Scientist: How does an antibody grip a surface that mixes greasy side chains with polar and charged groups, each costly to bury without a partner? Our target is a CASTOR ACT domain-containing protein from Flavobacteriales.

Target sequence: MNFQFYLFPKKYVFTKSIGFDKHSLLFFNESKYNTSIIEKSKALNLRIDYTFESRCIKLMTKTKLTDVGISSKITSILASNDIPCNVISGYENDYFFVPVNDGLKAFQILNSLS

Starting antibody Fv: VH: EVQLVESGGGLVQPKGSLKLSCAASGFTFSDYSMNWVRQAPGKGLEWVARIMSKRLNYVTYYADSVKDRFTISRDDSQSMLYLQMNNLKTEDTAMYYCVRSDFAYWGQGTSVTVSS VL: DIQMTQSPASLSASVGETVTITCRASGNVLGLLAWFQQKQGKSPQLLVYNSKNLKDGVPSRFSGSGSGTQYSLKINSLQPEDFGSYYCQHSVTDIRTFGGGTKLEIK

The two are predicted to dock like this:
Amino acid sequence: MNFQFYLFPKKYVFTKSIGFDKHSLLFFNESKYNTSIIEKSKALNLRIDYTFESRCIKLMTKTKLTDVGISSKITSILASNDIPCNVISGYENDYFFVPVNDGLKAFQILNSLS
Amino acid sequence: EVQLVESGGGLVQPKGSLKLSCAASGFTFSDYSMNWVRQAPGKGLEWVARIMSKRLNYVTYYADSVKDRFTISRDDSQSMLYLQMNNLKTEDTAMYYCVRSDFAYWGQGTSVTVSS
Amino acid sequence: DIQMTQSPASLSASVGETVTITCRASGNVLGLLAWFQQKQGKSPQLLVYNSKNLKDGVPSRFSGSGSGTQYSLKINSLQPEDFGSYYCQHSVTDIRTFGGGTKLEIK
């Protein structure tokens, strides 16, 4: 089984946000605040506080929200190789956020899966 | 230059205890999970224990052969890895290596002999 | 735990020959398999990681292949410095099991 991955060229950060911005990679409403994932350059330009400077790796293989196991296995493999990971499950695809300095290593590991 | 230097090996009697140390330098120690690997005389490599990095909450794993007798630990402020070995058995006789998580960097090893 | 079975346990060969060492896993290791070389009296050295990737500085006469549960290390045109012991290891789980080793001796 072959998995296809795409490493986004830009760097991303996690922020707290009050308002929706259509250019955010993610906007997620949480009761007391909103979580946004935006390009690092945008956070710097707007002087927004942020955390978890990261790279984003998209699993190009479509997944259903009811599918079980694949994202868990990927995160476990990354952790076993010293890479912490945050997973965002989209409607059709999963997205893996890893520390910025681990992006190329993570991508190489995931492309080696066979 | 990445360096791993083990110490604390020696001769010990069965049921005794010994604490191994590994001094790390040349990299940000707290970012890496660390391992102990051993090799009995004339035998193959056996993974012993692993402690995850700070970013992965220092979770520990052990081979079944040493579980409940050995304790892996680390001191990130001193860049030190440890292996506390209790209730030692003759089959624990081996060269013990300190190994970084990528397995690209190994120490020279420290020898442990368990003999009555 | 995933167990690793290496074959052969020992192998005699002459300089210039091509040899292949195999490693079989008891469960799928998804290409996350490494090969190590250990010369007498020395610490092991990483040769291949993620089944096919040569570590920097490793001669191109070494190559790794395989997927799933079956993996091989091939050494083309053996040199005197290639004799020693070889070990496979998986990194698919938090347990890092080694194979039993293959001793490569000069004929």

Colleague: All structures and binding effects here are computed, not measured. Numbering runs sequentially along each chain, and each round is compared with the parent, the best design so far.

Scientist: Heavy-chain L56 in CDR-H2 rests on target A79, D82 and P84, and light-chain D94 in CDR-L3 hydrogen-bonds to target S80. With L56→I and D94→T, would the antibody hold more firmly?

Colleague: No, much less firmly, the prediction says. No reliable pose emerges, and either edit could be responsible.

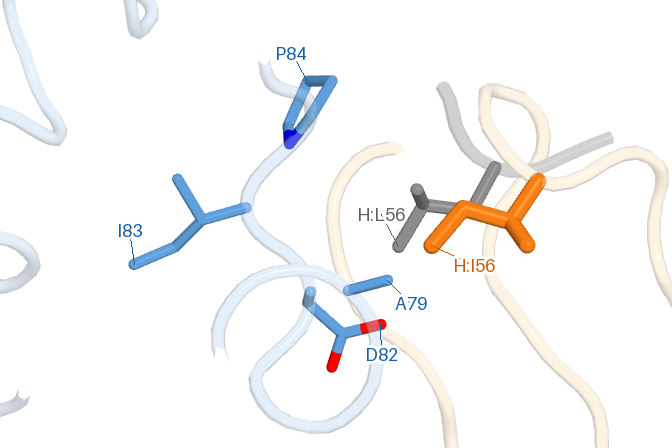
Heavy-chain L56→I near target A79, D82 and P84, with the old side chain gray, the new one orange and the target blue. Only one of the repeated predictions is pictured each time, with dashes for its possible hydrogen bonds; only those that persist from model to model count as bonds in the text.

Scientist: Heavy-chain S53 grazes target D82. True or false: S53→E costs binding.

Colleague: False; predicted binding is retained, and the parent stays. The glutamate still only grazes D82. Heavy-chain R50 gains a salt bridge to D82 while backbone hydrogen bonds involving D82 disappear, perhaps an even trade.

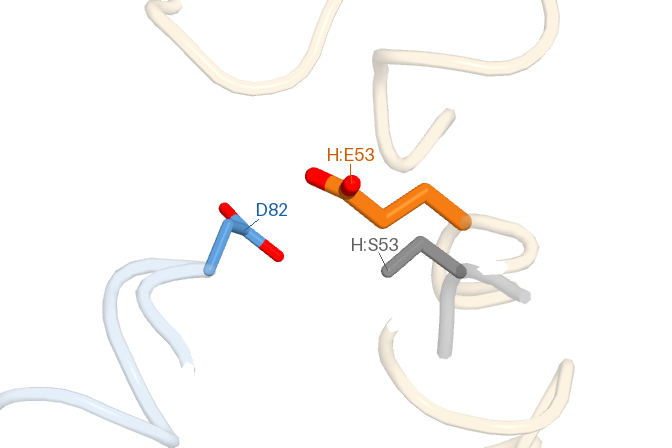
Heavy-chain S53→E beside target D82.

Scientist: Light-chain L30 in CDR-L1 lies against target K73 and bonds backbone to backbone with S114, while light-chain T93 brushes target S80. Is the L30→D, T93→N variant predicted to bind more strongly?

Colleague: No, more weakly, with its placement uncertain. Aspartate may suit this spot poorly despite the nearby lysine, but the edits aren't separated.

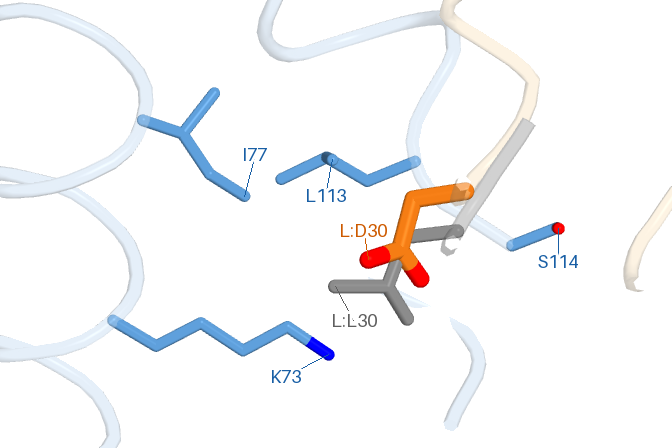
Light-chain L30→D among target K73, I77, L113 and S114.

Scientist: Could heavy-chain L56→H, at the contact with target A79, D82 and P84, cost some grip together with light-chain K52→E, which skims target S114?

Colleague: Yes, the modelled grip loosens greatly, leaving no dependable pose. Histidine might fit leucine's seat badly, though the charge reversal could also matter.

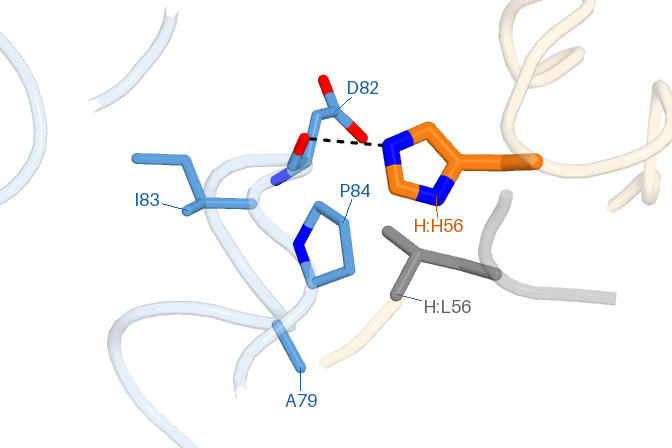
Heavy-chain L56→H near target A79, D82 and P84.

Scientist: If light-chain D94→R alone replaced the hydrogen-bonding partner of target S80, would the hold be firmer?

Colleague: No, far weaker in the model, which cannot place the antibody with confidence. Another positive charge near light-chain R96 may be unwelcome.

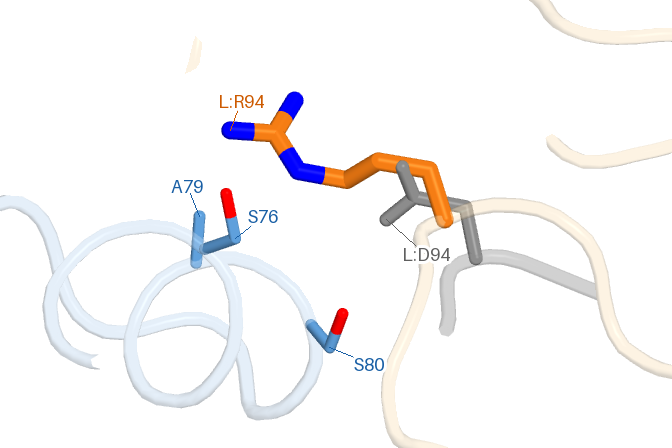
Light-chain D94→R near target S76, A79 and S80.

Scientist: Heavy-chain S33 in CDR-H1 hydrogen-bonds to target D82 through both side chain and backbone. True or false: S33→R costs binding.

Colleague: True; predicted binding falls steeply, and the pose is unresolved. Arginine complements aspartate in charge, but probably cannot fit where serine sits.

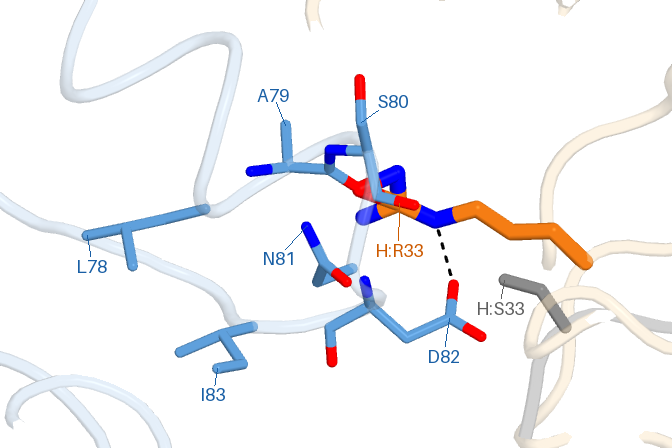
Heavy-chain S33→R beside target residues L78 to I83.

Scientist: Light-chain L32 nestles against target I77 and L113. Is L32→I predicted to bind more strongly?

Colleague: No, it appears weaker, without a trustworthy pose. Isoleucine is similarly greasy but branches closer to the backbone, so shape likely matters here.

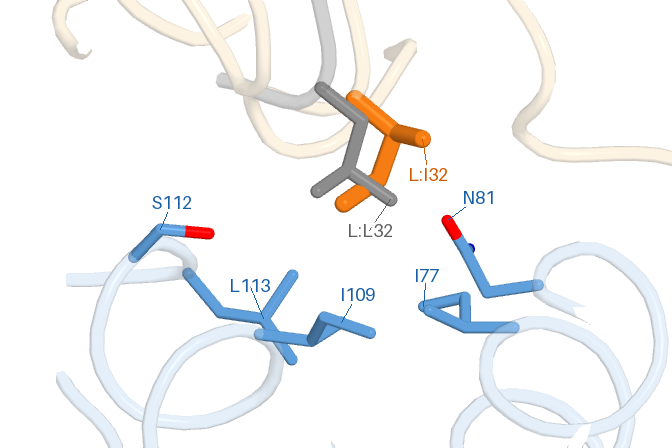
Light-chain L32→I near target I77, I109 and L113.

Scientist: Heavy-chain R50 and light-chain R96 both hydrogen-bond to the backbone of target S80, and R50 also leans on that residue. Could R50→L with R96→T cost some grip?

Colleague: Yes, a great deal in the prediction, and no clear pose remains. Neither replacement offers arginine's long reach to a backbone carbonyl, though their shares of the loss are unknown.

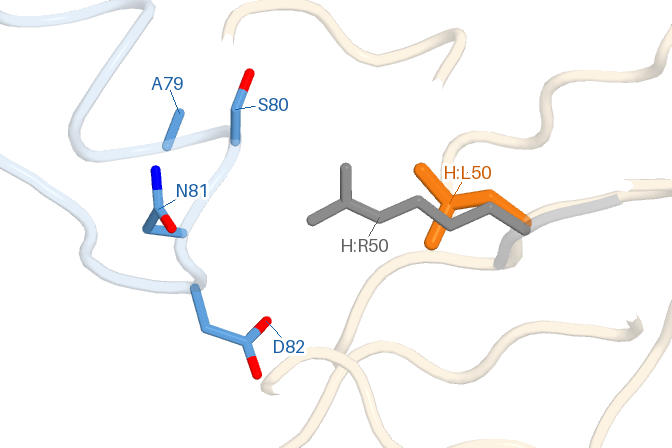
Heavy-chain R50→L, laid onto the earlier design's pose, near target A79 to D82.

Scientist: Back at light-chain L30, which meets target K73 and S114, would L30→W hold more firmly?

Colleague: Yes, the computed hold is firmer, and this becomes the parent. Tryptophan keeps both contacts and reaches target M1 and F3. Its broad ring probably covers greasy surface beyond leucine's reach.

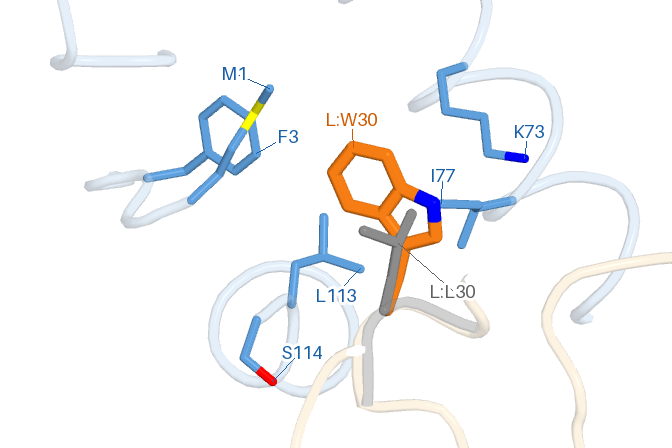
Light-chain L30→W among target M1, F3, K73 and S114.

Scientist: Heavy-chain D31 brushes target D82, and heavy-chain L56 still rests on A79, D82 and P84. True or false: D31→S with L56→V costs binding.

Colleague: True; the predicted loss is large and the pose uncertain. Every replacement of that leucine has accompanied a steep drop, suggesting its shape matters, but each came with another edit.

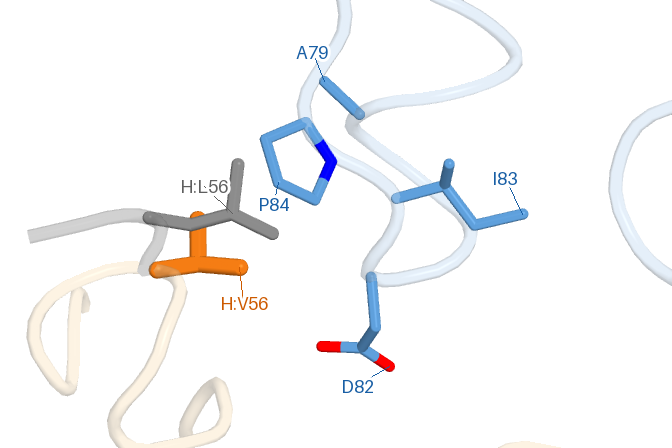
Heavy-chain L56→V near target A79, D82 and P84.

Scientist: Light-chain I95 has no lasting target contact. Is I95→P predicted to bind more strongly?

Colleague: No, far more weakly, with no convincing pose. Contacts don't explain this; proline might disturb CDR-L3 in this particular parent.

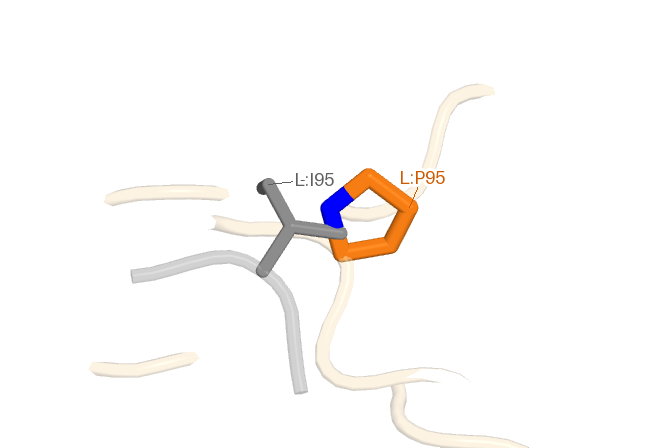
Light-chain I95→P, laid onto the earlier design's pose, with no target residue close enough to draw.

Scientist: Light-chain N53 in CDR-L2 skims target Q108 and S112, and light-chain D94 now both bonds to and presses on target S80. Could N53→I with D94→F cost some grip?

Colleague: No, the predicted grip tightens, and both enter the parent. Isoleucine settles against Q108, and phenylalanine against target A79 and S80. Nonpolar contact may outweigh the lost hydrogen bond, though neither edit can claim sole credit.

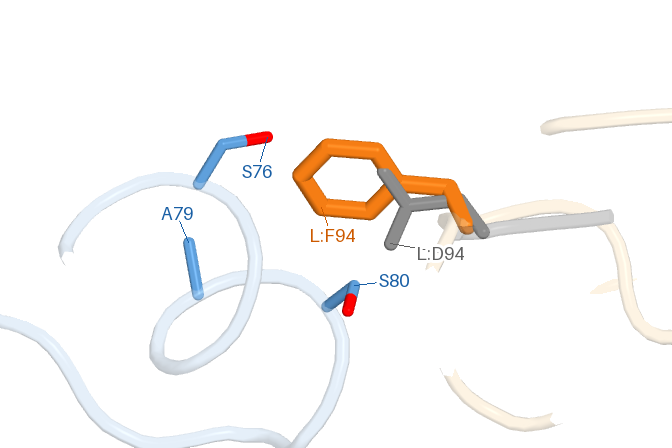
Light-chain D94→F near target S76, A79 and S80.

Scientist: Light-chain N50 touches target S112, light-chain S91 has a backbone hydrogen bond to target N81, light-chain I95 lacks steady contact, and heavy-chain S53 grazes target D82. Would N50→Y, S91→N, I95→P and S53→E together hold more firmly?

Colleague: Yes, the model favors them, and all four are carried forward. Tyrosine spans target Q108, I109 and S112, a plausible but unisolated source of the gain. Asparagine keeps the backbone bond. Proline still makes no steady contact, yet is tolerated in this setting.

The glutamate puts like charge near D82. Meanwhile heavy-chain R50 trades its bond to target S80 for a salt bridge with D82, and heavy-chain S33 loses its backbone bond.

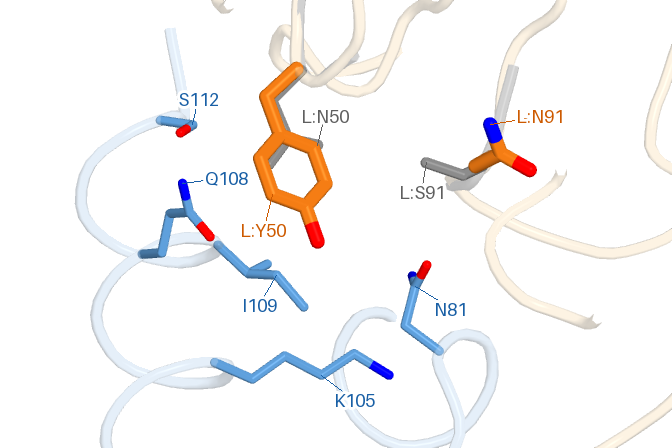
Light-chain N50→Y and S91→N near target N81, Q108, I109 and S112.

Scientist: Light-chain Y50 now covers target Q108, I109 and S112. True or false: Y50→K costs binding.

Colleague: True, predicted binding drops. Lysine keeps I109 and S112 but loses Q108, suggesting that a broad ring covers this helix better than a flexible, charged chain.

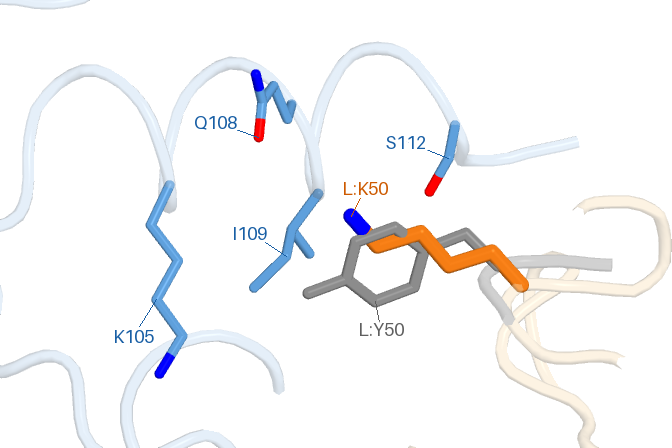
Light-chain Y50→K near target K105, Q108, I109 and S112.

Scientist: Light-chain N28 brushes target S114, and light-chain N91 bonds through its backbone to target N81. Is N28→D with N91→T predicted to bind more strongly?

Colleague: No, it appears comparable, so the parent stays. Both contacts persist, presumably because one is marginal and the other needs no particular side chain.

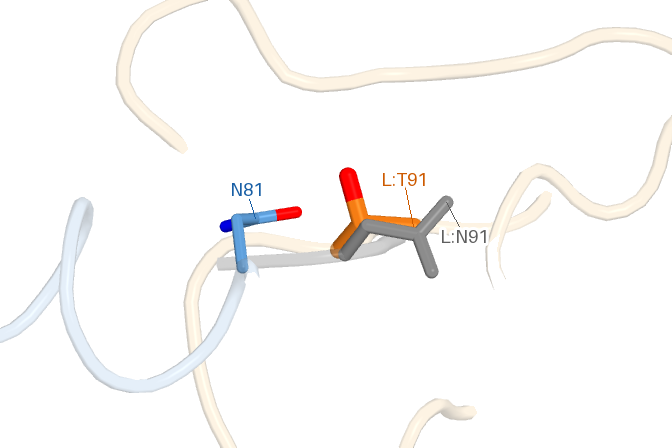
Light-chain N91→T beside target N81.

Scientist: Heavy-chain S33 retains its side-chain hydrogen bond to target D82. Could S33→H cost some grip?

Colleague: Yes, the computed grip loosens sharply, and the pose becomes unreliable. Histidine can hydrogen-bond but, like arginine, is probably too bulky here.

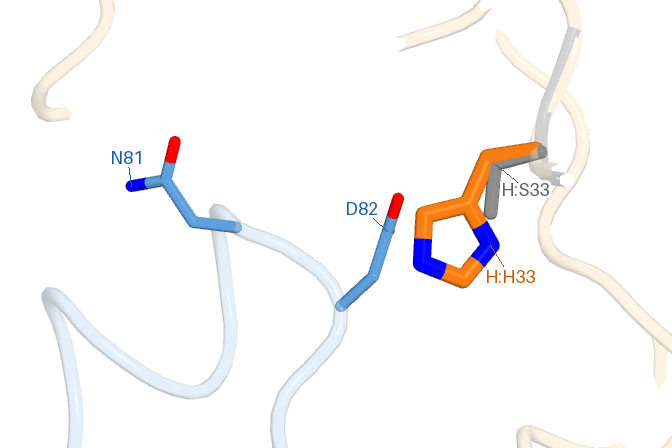
Heavy-chain S33→H, laid onto the earlier design's pose, near target N81 and D82.

Scientist: Light-chain G31 skims target S112 and S114, and light-chain R96 bonds to the backbone of target S80. With G31→V and R96→G, would the hold be firmer?

Colleague: No, it is predicted to be far weaker, with no settled pose. Valine may crowd CDR-L1, or glycine may forfeit a valuable bond; the pairing leaves this open.

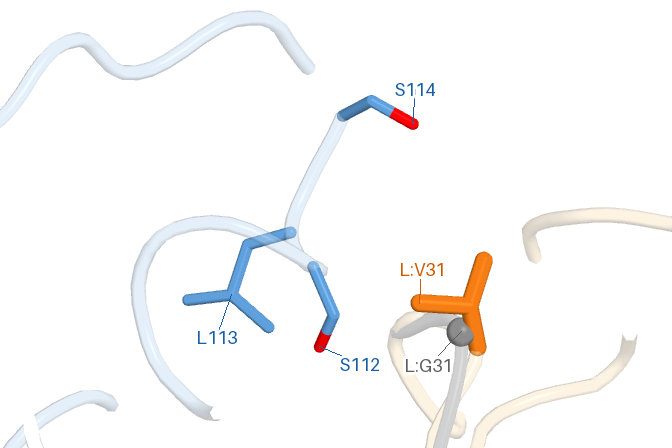
Light-chain G31→V near target S112, L113 and S114.

Scientist: Which design comes out best overall?

Colleague: The one with heavy-chain S53→E and light-chain L30→W, N50→Y, N53→I, S91→N, D94→F and I95→P. It is predicted to bind far better than the start, with a confidently modelled interface.

Its sequence is: VH: EVQLVESGGGLVQPKGSLKLSCAASGFTFSDYSMNWVRQAPGKGLEWVARIMEKRLNYVTYYADSVKDRFTISRDDSQSMLYLQMNNLKTEDTAMYYCVRSDFAYWGQGTSVTVSS VL: DIQMTQSPASLSASVGETVTITCRASGNVWGLLAWFQQKQGKSPQLLVYYSKILKDGVPSRFSGSGSGTQYSLKINSLQPEDFGSYYCQHNVTFPRTFGGGTKLEIK

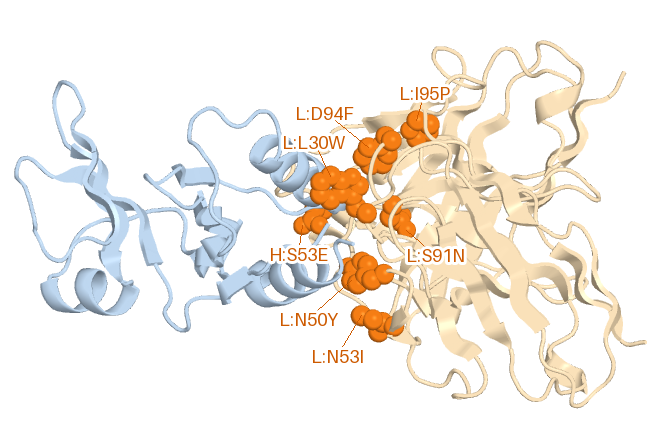
The final complex, with the target pale blue, the binder pale orange and side chains that differ from the start as orange spheres.

Scientist: So what does this target want from a binder?

Colleague: The predictions favor a polar anchor flanked by nonpolar cover. Around target S80 and D82, keep small heavy-chain S33, along with heavy-chain R50 and R55 and light-chain R96 as hydrogen-bond and salt-bridge partners. Heavy-chain R55 also pairs with target D102, and heavy-chain L56 covers target P84.

On the light-chain side, they favor W30 over target F3, K73 and I77, leucine at 32 against I77 and L113, and Y50 along Q108, I109 and S112. Light-chain I53 and F94 help as a pair, while light-chain 91 appears more permissive.

They disfavor bulk at heavy-chain 33, isoleucine at light-chain 32, lysine at light-chain 50 and arginine at light-chain 94. Replacing heavy-chain L56 or the anchoring arginines looks risky, though that evidence comes from paired edits, and proline at light-chain 95 seems acceptable only in a suitable background.